Editing a minibinder against a putative thioesterase

The target is a putative thioesterase from Gammaproteobacteria.

Target sequence: MHTAYIDSYKEIMRVRFRDTDAQGHMFFANYLVFADEVAGNYMRELGFDWSDTAKLPSYVFTVNASCDYIHECHAGDEVEVEVGYEKLGNTSATLGFSMRRVSDGEALAKGSFIQVFVNRDSRKPMPVPDSVRKILNASADKKT

Starting minibinder: ERLVLITVRARFEGDDDDEVRIEEYELRVPESEVLDVAEAMADHLGNEGGGLHRIRLTFDFTPVD

Co-folded model of the target and the binder:
Amino acid sequence: MHTAYIDSYKEIMRVRFRDTDAQGHMFFANYLVFADEVAGNYMRELGFDWSDTAKLPSYVFTVNASCDYIHECHAGDEVEVEVGYEKLGNTSATLGFSMRRVSDGEALAKGSFIQVFVNRDSRKPMPVPDSVRKILNASADKKT
Amino acid sequence: ERLVLITVRARFEGDDDDEVRIEEYELRVPESEVLDVAEAMADHLGNEGGGLHRIRLTFDFTPVD
């Protein structure tokens, strides 16, 4: 198993005509946009209320984004976007994503974001917040 | 405004002979423009490799102090 998430989160997003070129193929940029949107929603569940910056556990800076484009998709397709942490380091983490078309299960894209957690006041890297690190406890409980 | 160095690496595969092509780009952009520029680069490079190649795009974002 090459993409093992510690914890994961899924959303279904519909490809709209505005997300596509004139032939109805989803713009390549929008694969990352979909991934980023679902990642943000997952992180909201982990304590990152983006609308209230005073309560954020940290700032989060993406220092790397990688995406394998496997198969095209079209306006009207429903895309299941799964995100999950693959690795938690001291001040950094790898948040993986994968996308498949709901109708036929076709793999569309996969990749990752490498994040650095940054103290809001000092603007220096800080340890991964406890609100994120808690996913390790949930994973361990499942195995026990 | 703080600048961010964007390094983009595009890896194209898919020819019958297993040929691999790598293209690399470096851009310095204001922090507020990073996402828009990365999206424009993804579209540009994705269209270059369209239906003929498997494509991997890798972006590195480095604040410039």

All structures and binding outcomes here are computed, and none has been measured in an experiment.

The first step, p.Tyr25Lys, is a predicted improvement in binding over the starting design. Position 25 sits on the binder's second strand, where neither the aromatic tyrosine nor the positively charged lysine keeps in contact with the target. The contacts therefore don't explain the gain. This variant becomes the current lead.

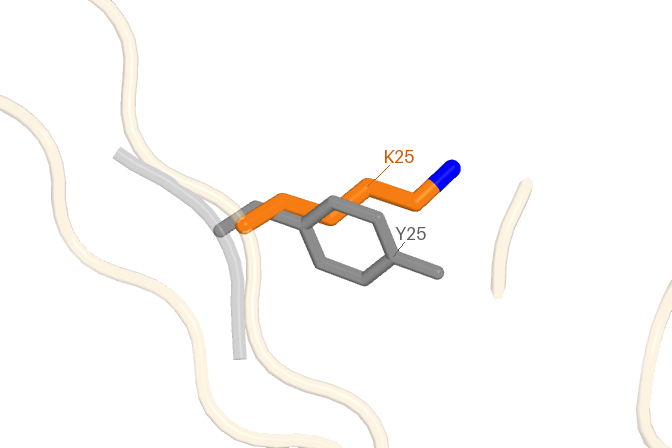
The p.Tyr25Lys edit, with the old side chain gray and the new one orange; target residues, blue in close-ups, are too distant to appear. Throughout, dashed lines are the polar contacts of just the one model drawn; the text counts only contacts that most of the models share.

Next come p.Arg28Val and p.Asn47Asp together, and this variant is predicted to bind worse than the current lead. Binder position 28, on the second strand, has no stable target contact before or after. Asn47, on the binder's helix, grazes target Phe28, and aspartate loses that touch. A negative charge may be unwelcome near an aromatic ring, but either edit could be responsible. Both are dropped.

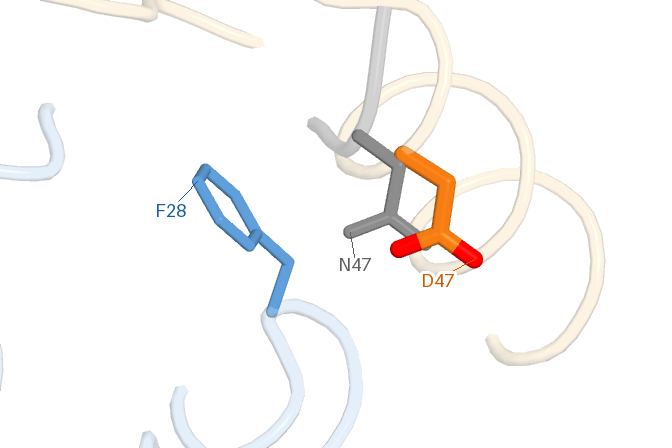
The p.Asn47Asp edit with target Phe28.

Pairing p.Leu35Trp with p.Asp43Asn probably makes a better binder, according to the prediction. Both sit on the binder's helix. Leu35 has no steady partner, whereas the larger tryptophan reaches target Thr62. Asn43 does what aspartate did without the charge, resting against target Phe27 and Ala29 and hydrogen bonding to the backbone of Phe28 and Ala29. Binder Ala42 also settles against target Ala29. Added nonpolar surface or easier burial of a neutral side chain could explain the gain, and both edits join the current lead.

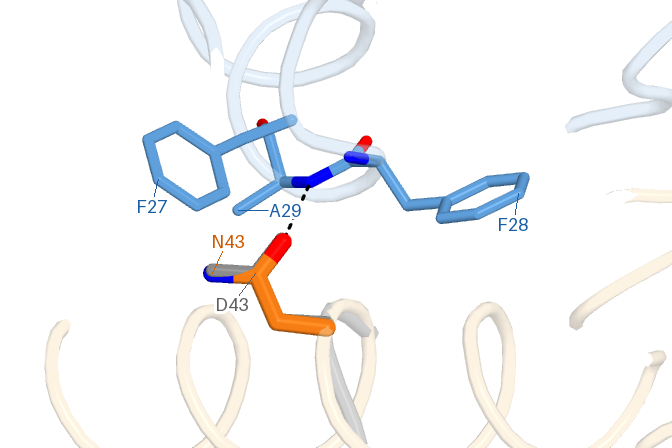
The p.Asp43Asn edit with target Phe27, Phe28 and Ala29.

With p.Arg56Tyr, recognition of the target is expected to deteriorate sharply. Arg56, on the binder's third strand, lies against target Asp68 and forms a salt bridge with it. The variant has no reliably modeled bound position, plausibly because neutral tyrosine cannot supply that charge pairing. Arginine stays.

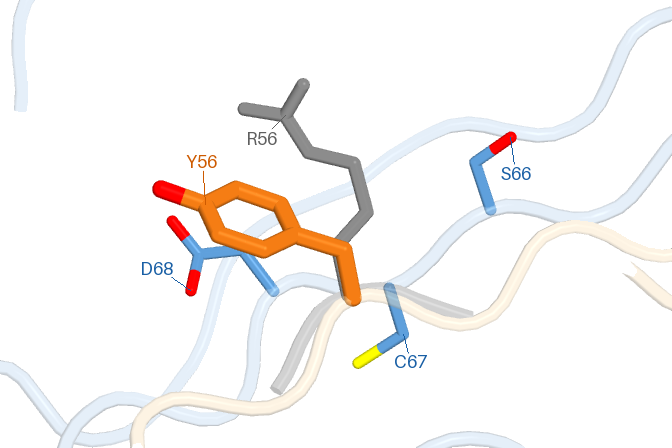
The p.Arg56Tyr edit with target Ser66, Cys67 and Asp68.

For p.Arg56Tyr combined with p.Phe59Gly, predicted binding falls far below that of the current lead. In the lead, binder Arg56 pairs with target Asp68, while the backbone of Phe59, on the same strand, hydrogen bonds to target Asn64 and Ala65. Glycine may loosen that strand on top of the lost charge, but the complex is too uncertain to read new contacts from. Neither edit is kept.

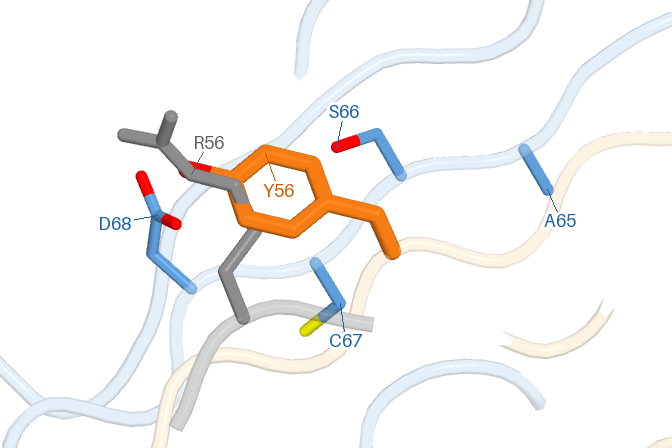
The p.Arg56Tyr edit, with the variant laid onto the earlier design's pose, beside target Ala65 through Asp68.

Once p.Phe59Ile is made, the binder is predicted to hold the target much more loosely. Isoleucine preserves the backbone pairing with target Ala65 but loses the hydrogen bond to target Asn64, and the binder's Phe61 also comes away from Asn64. A branched side chain seems to seat this stretch of strand less well than a flat ring. The current lead stands.

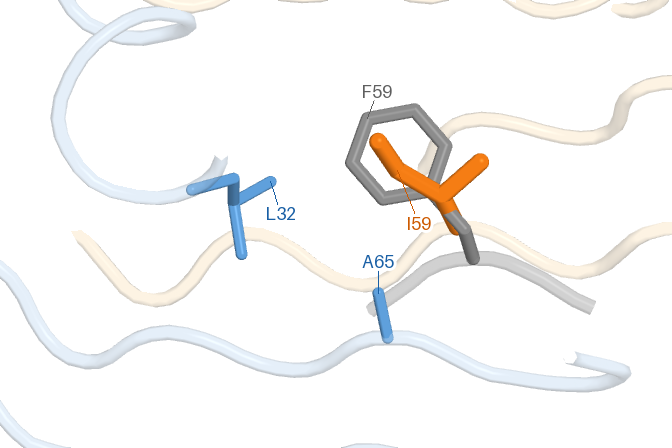
The p.Phe59Ile edit with target Leu32 and Ala65.

In terms of predicted binding, p.Phe59Tyr is a large step backward. It adds only a hydroxyl, yet no dependable complex emerges. In the starting design, the Phe59 ring lies against target Leu32 and Ala65, a nonpolar spot that may have neither room nor a partner for that group. Taken with isoleucine, this suggests a close fit for phenylalanine, which stays.

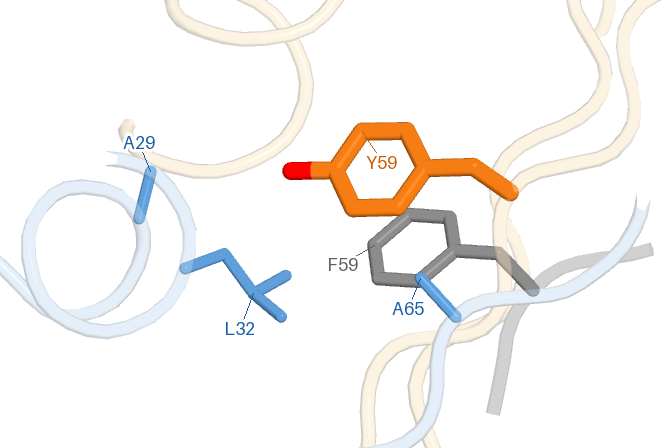
The p.Phe59Tyr edit with target Ala29, Leu32 and Ala65.

The next variant carries p.Glu39Leu, and it is predicted to bind better than the current lead. Glu39, on the binder's helix, rests against Ala29 and Val33 of a target helix. Leucine keeps those contacts and adds target Leu32, so a nonpolar patch now meets a nonpolar side chain, the likely source of the gain. Binder Thr58 and Phe59 also gain packing against target Ser66 and Ala65 respectively, while binder Ala42 eases off target Ala29. The edit is carried forward.

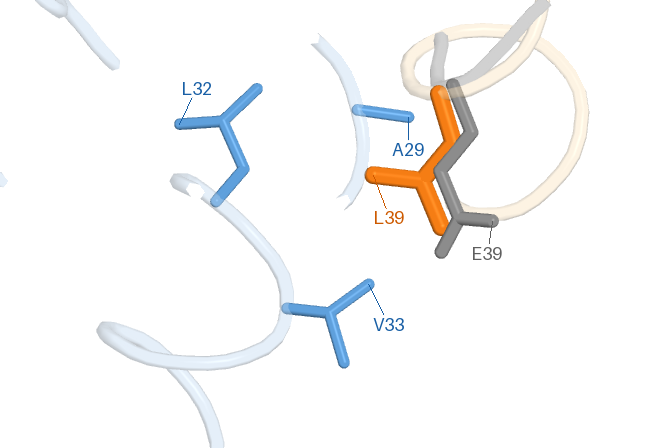
The p.Glu39Leu edit with target Ala29, Leu32 and Val33.

Combining p.Arg56Tyr with p.Asp60Thr is probably a neutral change for modeled binding. Tyr56 lies against target Asp68 without a salt bridge, and Thr60, further along the third strand, trades a hydrogen bond to target Asn64 for a faint touch on Val63 and Asn64. Binder Arg54 now forms a salt bridge with Asp68, which may be why tyrosine is tolerated this time, though Leu39 could also help. The current lead is unchanged.

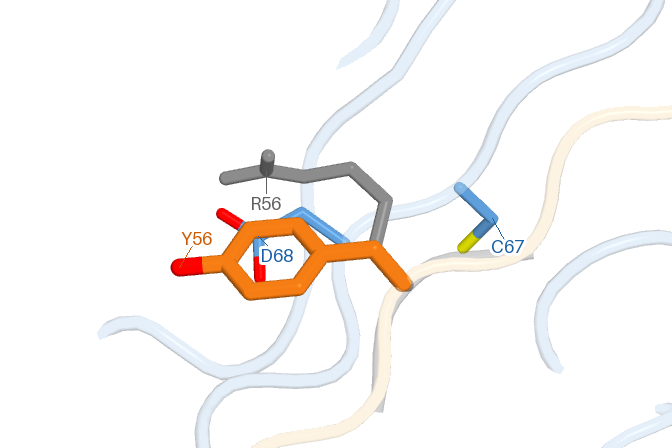
The p.Arg56Tyr edit with target Cys67 and Asp68.

When p.Leu45Ala and p.Arg56Tyr are made together, recognition is expected to worsen greatly. Leu45, on the binder's helix, has no lasting target contact, but shrinking it might weaken the binder's own fold. Tyrosine again removes the charge that pairs with target Asp68. The variant cannot be placed on the target with confidence, so the cause remains uncertain, and both edits are discarded.

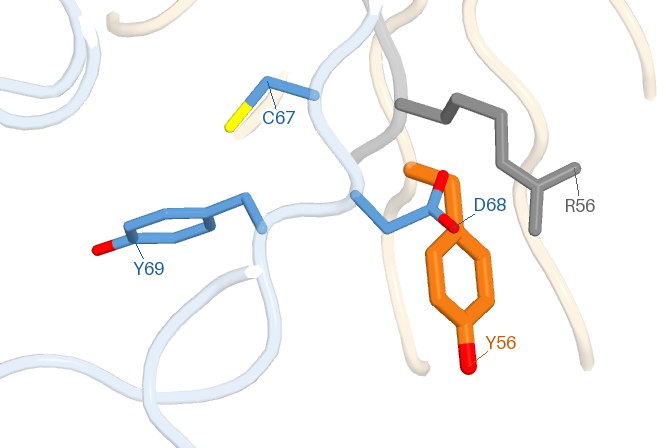
The p.Arg56Tyr edit with target Cys67, Asp68 and Tyr69.

For p.Ile55Val with p.Asp60Thr, predicted binding stays about level with the current lead. Valine, on the third strand, keeps isoleucine's packing against target Phe28 and Tyr69 and its backbone pairing with Tyr69. Thr60 gives up the hydrogen bond to target Asn64, and binder Thr58 loses its packing against target Ser66. A salt bridge from binder Arg54 to target Asp68 may offset these losses. Neither edit is adopted.

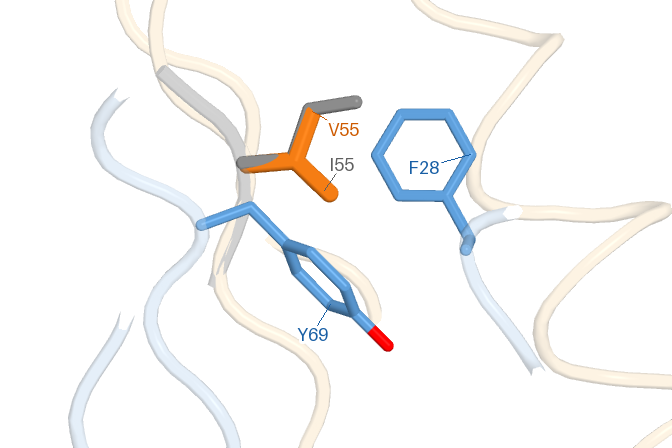
The p.Ile55Val edit with target Phe28 and Tyr69.

With p.Leu39Pro and p.Asp60Lys in place, the binder is predicted to grip far more weakly. Proline keeps target Ala29 but loses Leu32 and Val33. It also tends to distort helices, which may be why binder Asn43 loses its hydrogen bond to the Ala29 backbone. Lys60 only brushes target Val63 and Asn64, without aspartate's hydrogen bond. Binder Phe59 gains contact with target Leu32, while Thr58 slips off target Ser66. Either edit could contribute, and neither is kept.

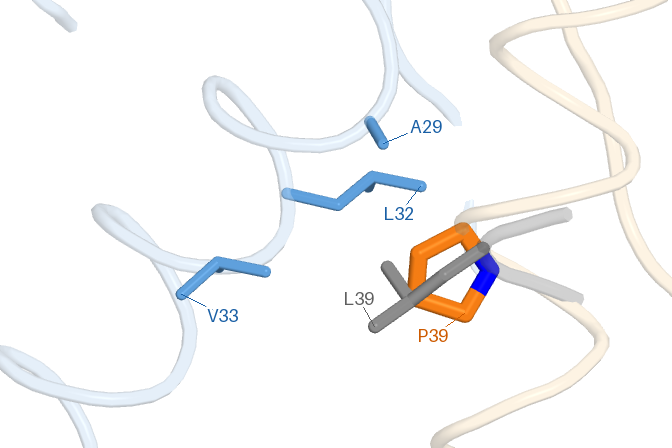
The p.Leu39Pro edit with target Ala29, Leu32 and Val33.

On its own, p.Asp60Thr is neither a clear gain nor a clear loss in predicted binding. The hydrogen bond to target Asn64 again disappears, along with the packing of binder Thr58 against target Ser66, and binder Arg54 pairs with target Asp68. That hydrogen bond appears dispensable, at least with this rearrangement. The current lead keeps Asp60.

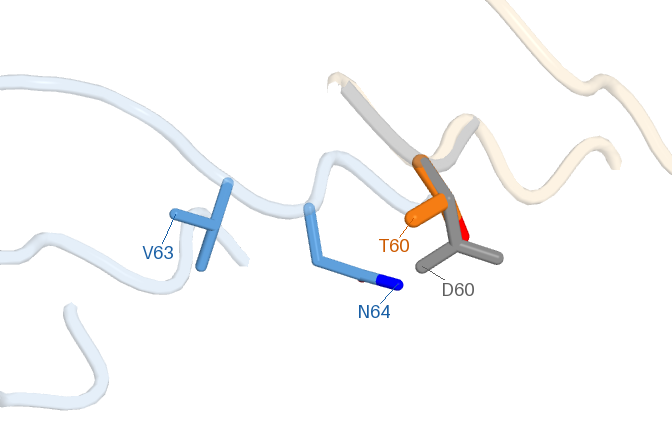
The p.Asp60Thr edit with target Val63 and Asn64.

Then comes a variant with p.Thr58Ile and p.Phe61His, which is predicted to bind much worse. Ile58 leaves target Ser66 and only skims Val63 and Asn64. The binder's Phe61 lies along target Thr62, Val63 and Asn64 and pairs with the Val63 backbone, and histidine exchanges all of that for contact with the target's own Phe61. Binder Leu39 loses target Val33, Leu57 loses target Tyr69, and Phe59 loses its bond to target Asn64. The strand seems to shift, and a salt bridge from binder Arg54 to target Asp68 does not rescue it. Both edits are dropped.

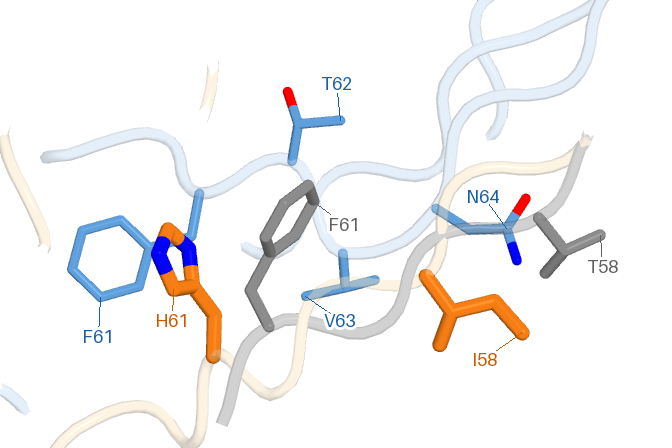
The p.Phe61His and p.Thr58Ile edits, with the old binder laid onto the new pose, beside target Phe61 through Asn64.

Together, p.Glu31Trp and p.Leu39Ile give what is computed to be a far poorer binder. On the binder's helix, Trp31 turns a glancing contact with target Phe61 into real packing, and binder Val4 joins it there. Ile39, however, keeps only target Val33, losing Ala29 and Leu32. This suggests that shape matters at position 39 as well as greasiness, although the tryptophan might itself pull the helix out of place. The current lead stands.

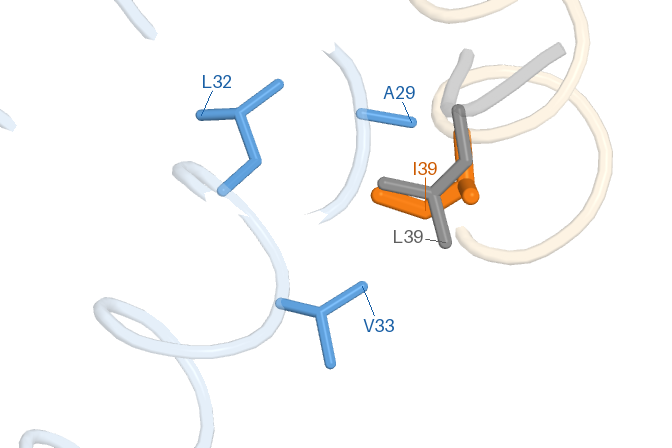
The p.Leu39Ile edit with target Ala29, Leu32 and Val33.

If p.Leu39Glu and p.Ala42Val are made, recognition is expected to decline steeply. Glutamate returns a charge to the nonpolar patch, keeping target Ala29 but losing Leu32 and Val33. Val42 presses against target Phe28 and Ala29, which alanine only grazes, and binder Phe59 loses its packing against target Ala65. Undoing the earlier leucine gain probably costs something, and valine's bulk may also prop the helix away. Neither edit is retained.

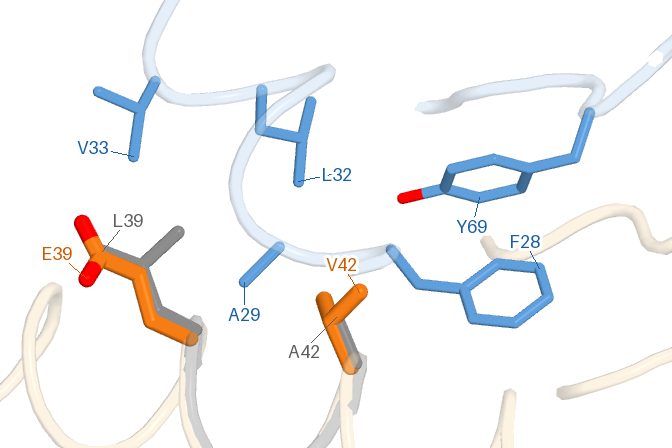
The p.Ala42Val and p.Leu39Glu edits with target Phe28, Ala29, Leu32, Val33 and Tyr69.

For p.Ile55Val alone, predicted binding is essentially unchanged from the current lead. The shorter side chain still meets target Phe28 and Tyr69, the backbone bond to Tyr69 holds, and binder Arg54 gains a salt bridge with target Asp68. Isoleucine's extra carbon seems to matter little, and the lead stays as it is.

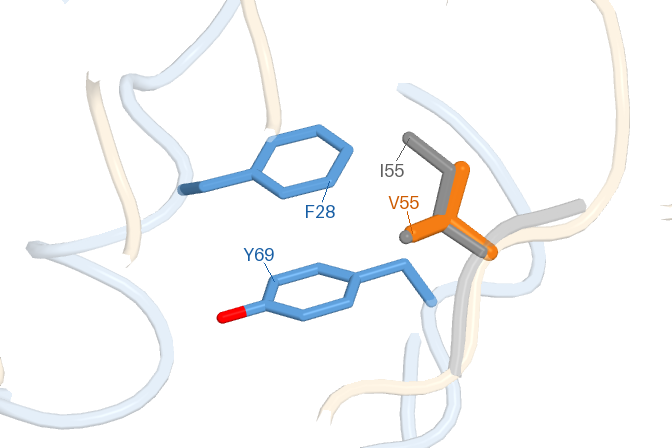
The p.Ile55Val edit beside target Phe28 and Tyr69.

The best design overall carries p.Tyr25Lys, p.Leu35Trp, p.Glu39Leu and p.Asp43Asn. It is predicted to bind far better than the starting design, and its interface is modeled with confidence.

Final minibinder: ERLVLITVRARFEGDDDDEVRIEEKELRVPESEVWDVALAMANHLGNEGGGLHRIRLTFDFTPVD

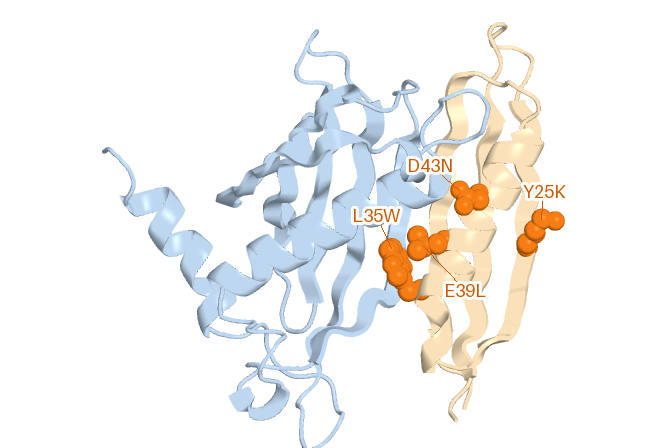
The whole final complex, with the target pale blue, the binder pale orange and side chains that differ from the start as orange spheres.

Against this target, the predictions favor a binder strand whose residues 55, 57, 59 and 61 pair backbone to backbone with target Tyr69, Cys67, Ala65 and Val63. Binder position 55 accepts isoleucine or valine, Leu57 rests against target Tyr69, and position 60 accepts aspartate or threonine. Position 59 strongly prefers phenylalanine to isoleucine or tyrosine. Binder Thr58 and Phe61 look worth keeping, though they are only changed together. A positive partner for target Asp68 is also favored, normally binder Arg56, with Arg54 apparently able to stand in.

On the binder's helix, the predictions favor leucine at 39, covering target Ala29, Leu32 and Val33. They also favor Trp35 and Asn43 as a pair: in the final model the tryptophan lies against target Leu32, Asp36 and Phe113, while the asparagine bonds to the backbone of target Phe28 and Ala29. Binder Lys25 helps for reasons the contacts don't show. The predictions argue against glutamate at 39 and against leaving target Asp68 unpaired. Proline or isoleucine at 39, extra bulk at 42 and alanine at 45 also look risky, although each appears only alongside another edit.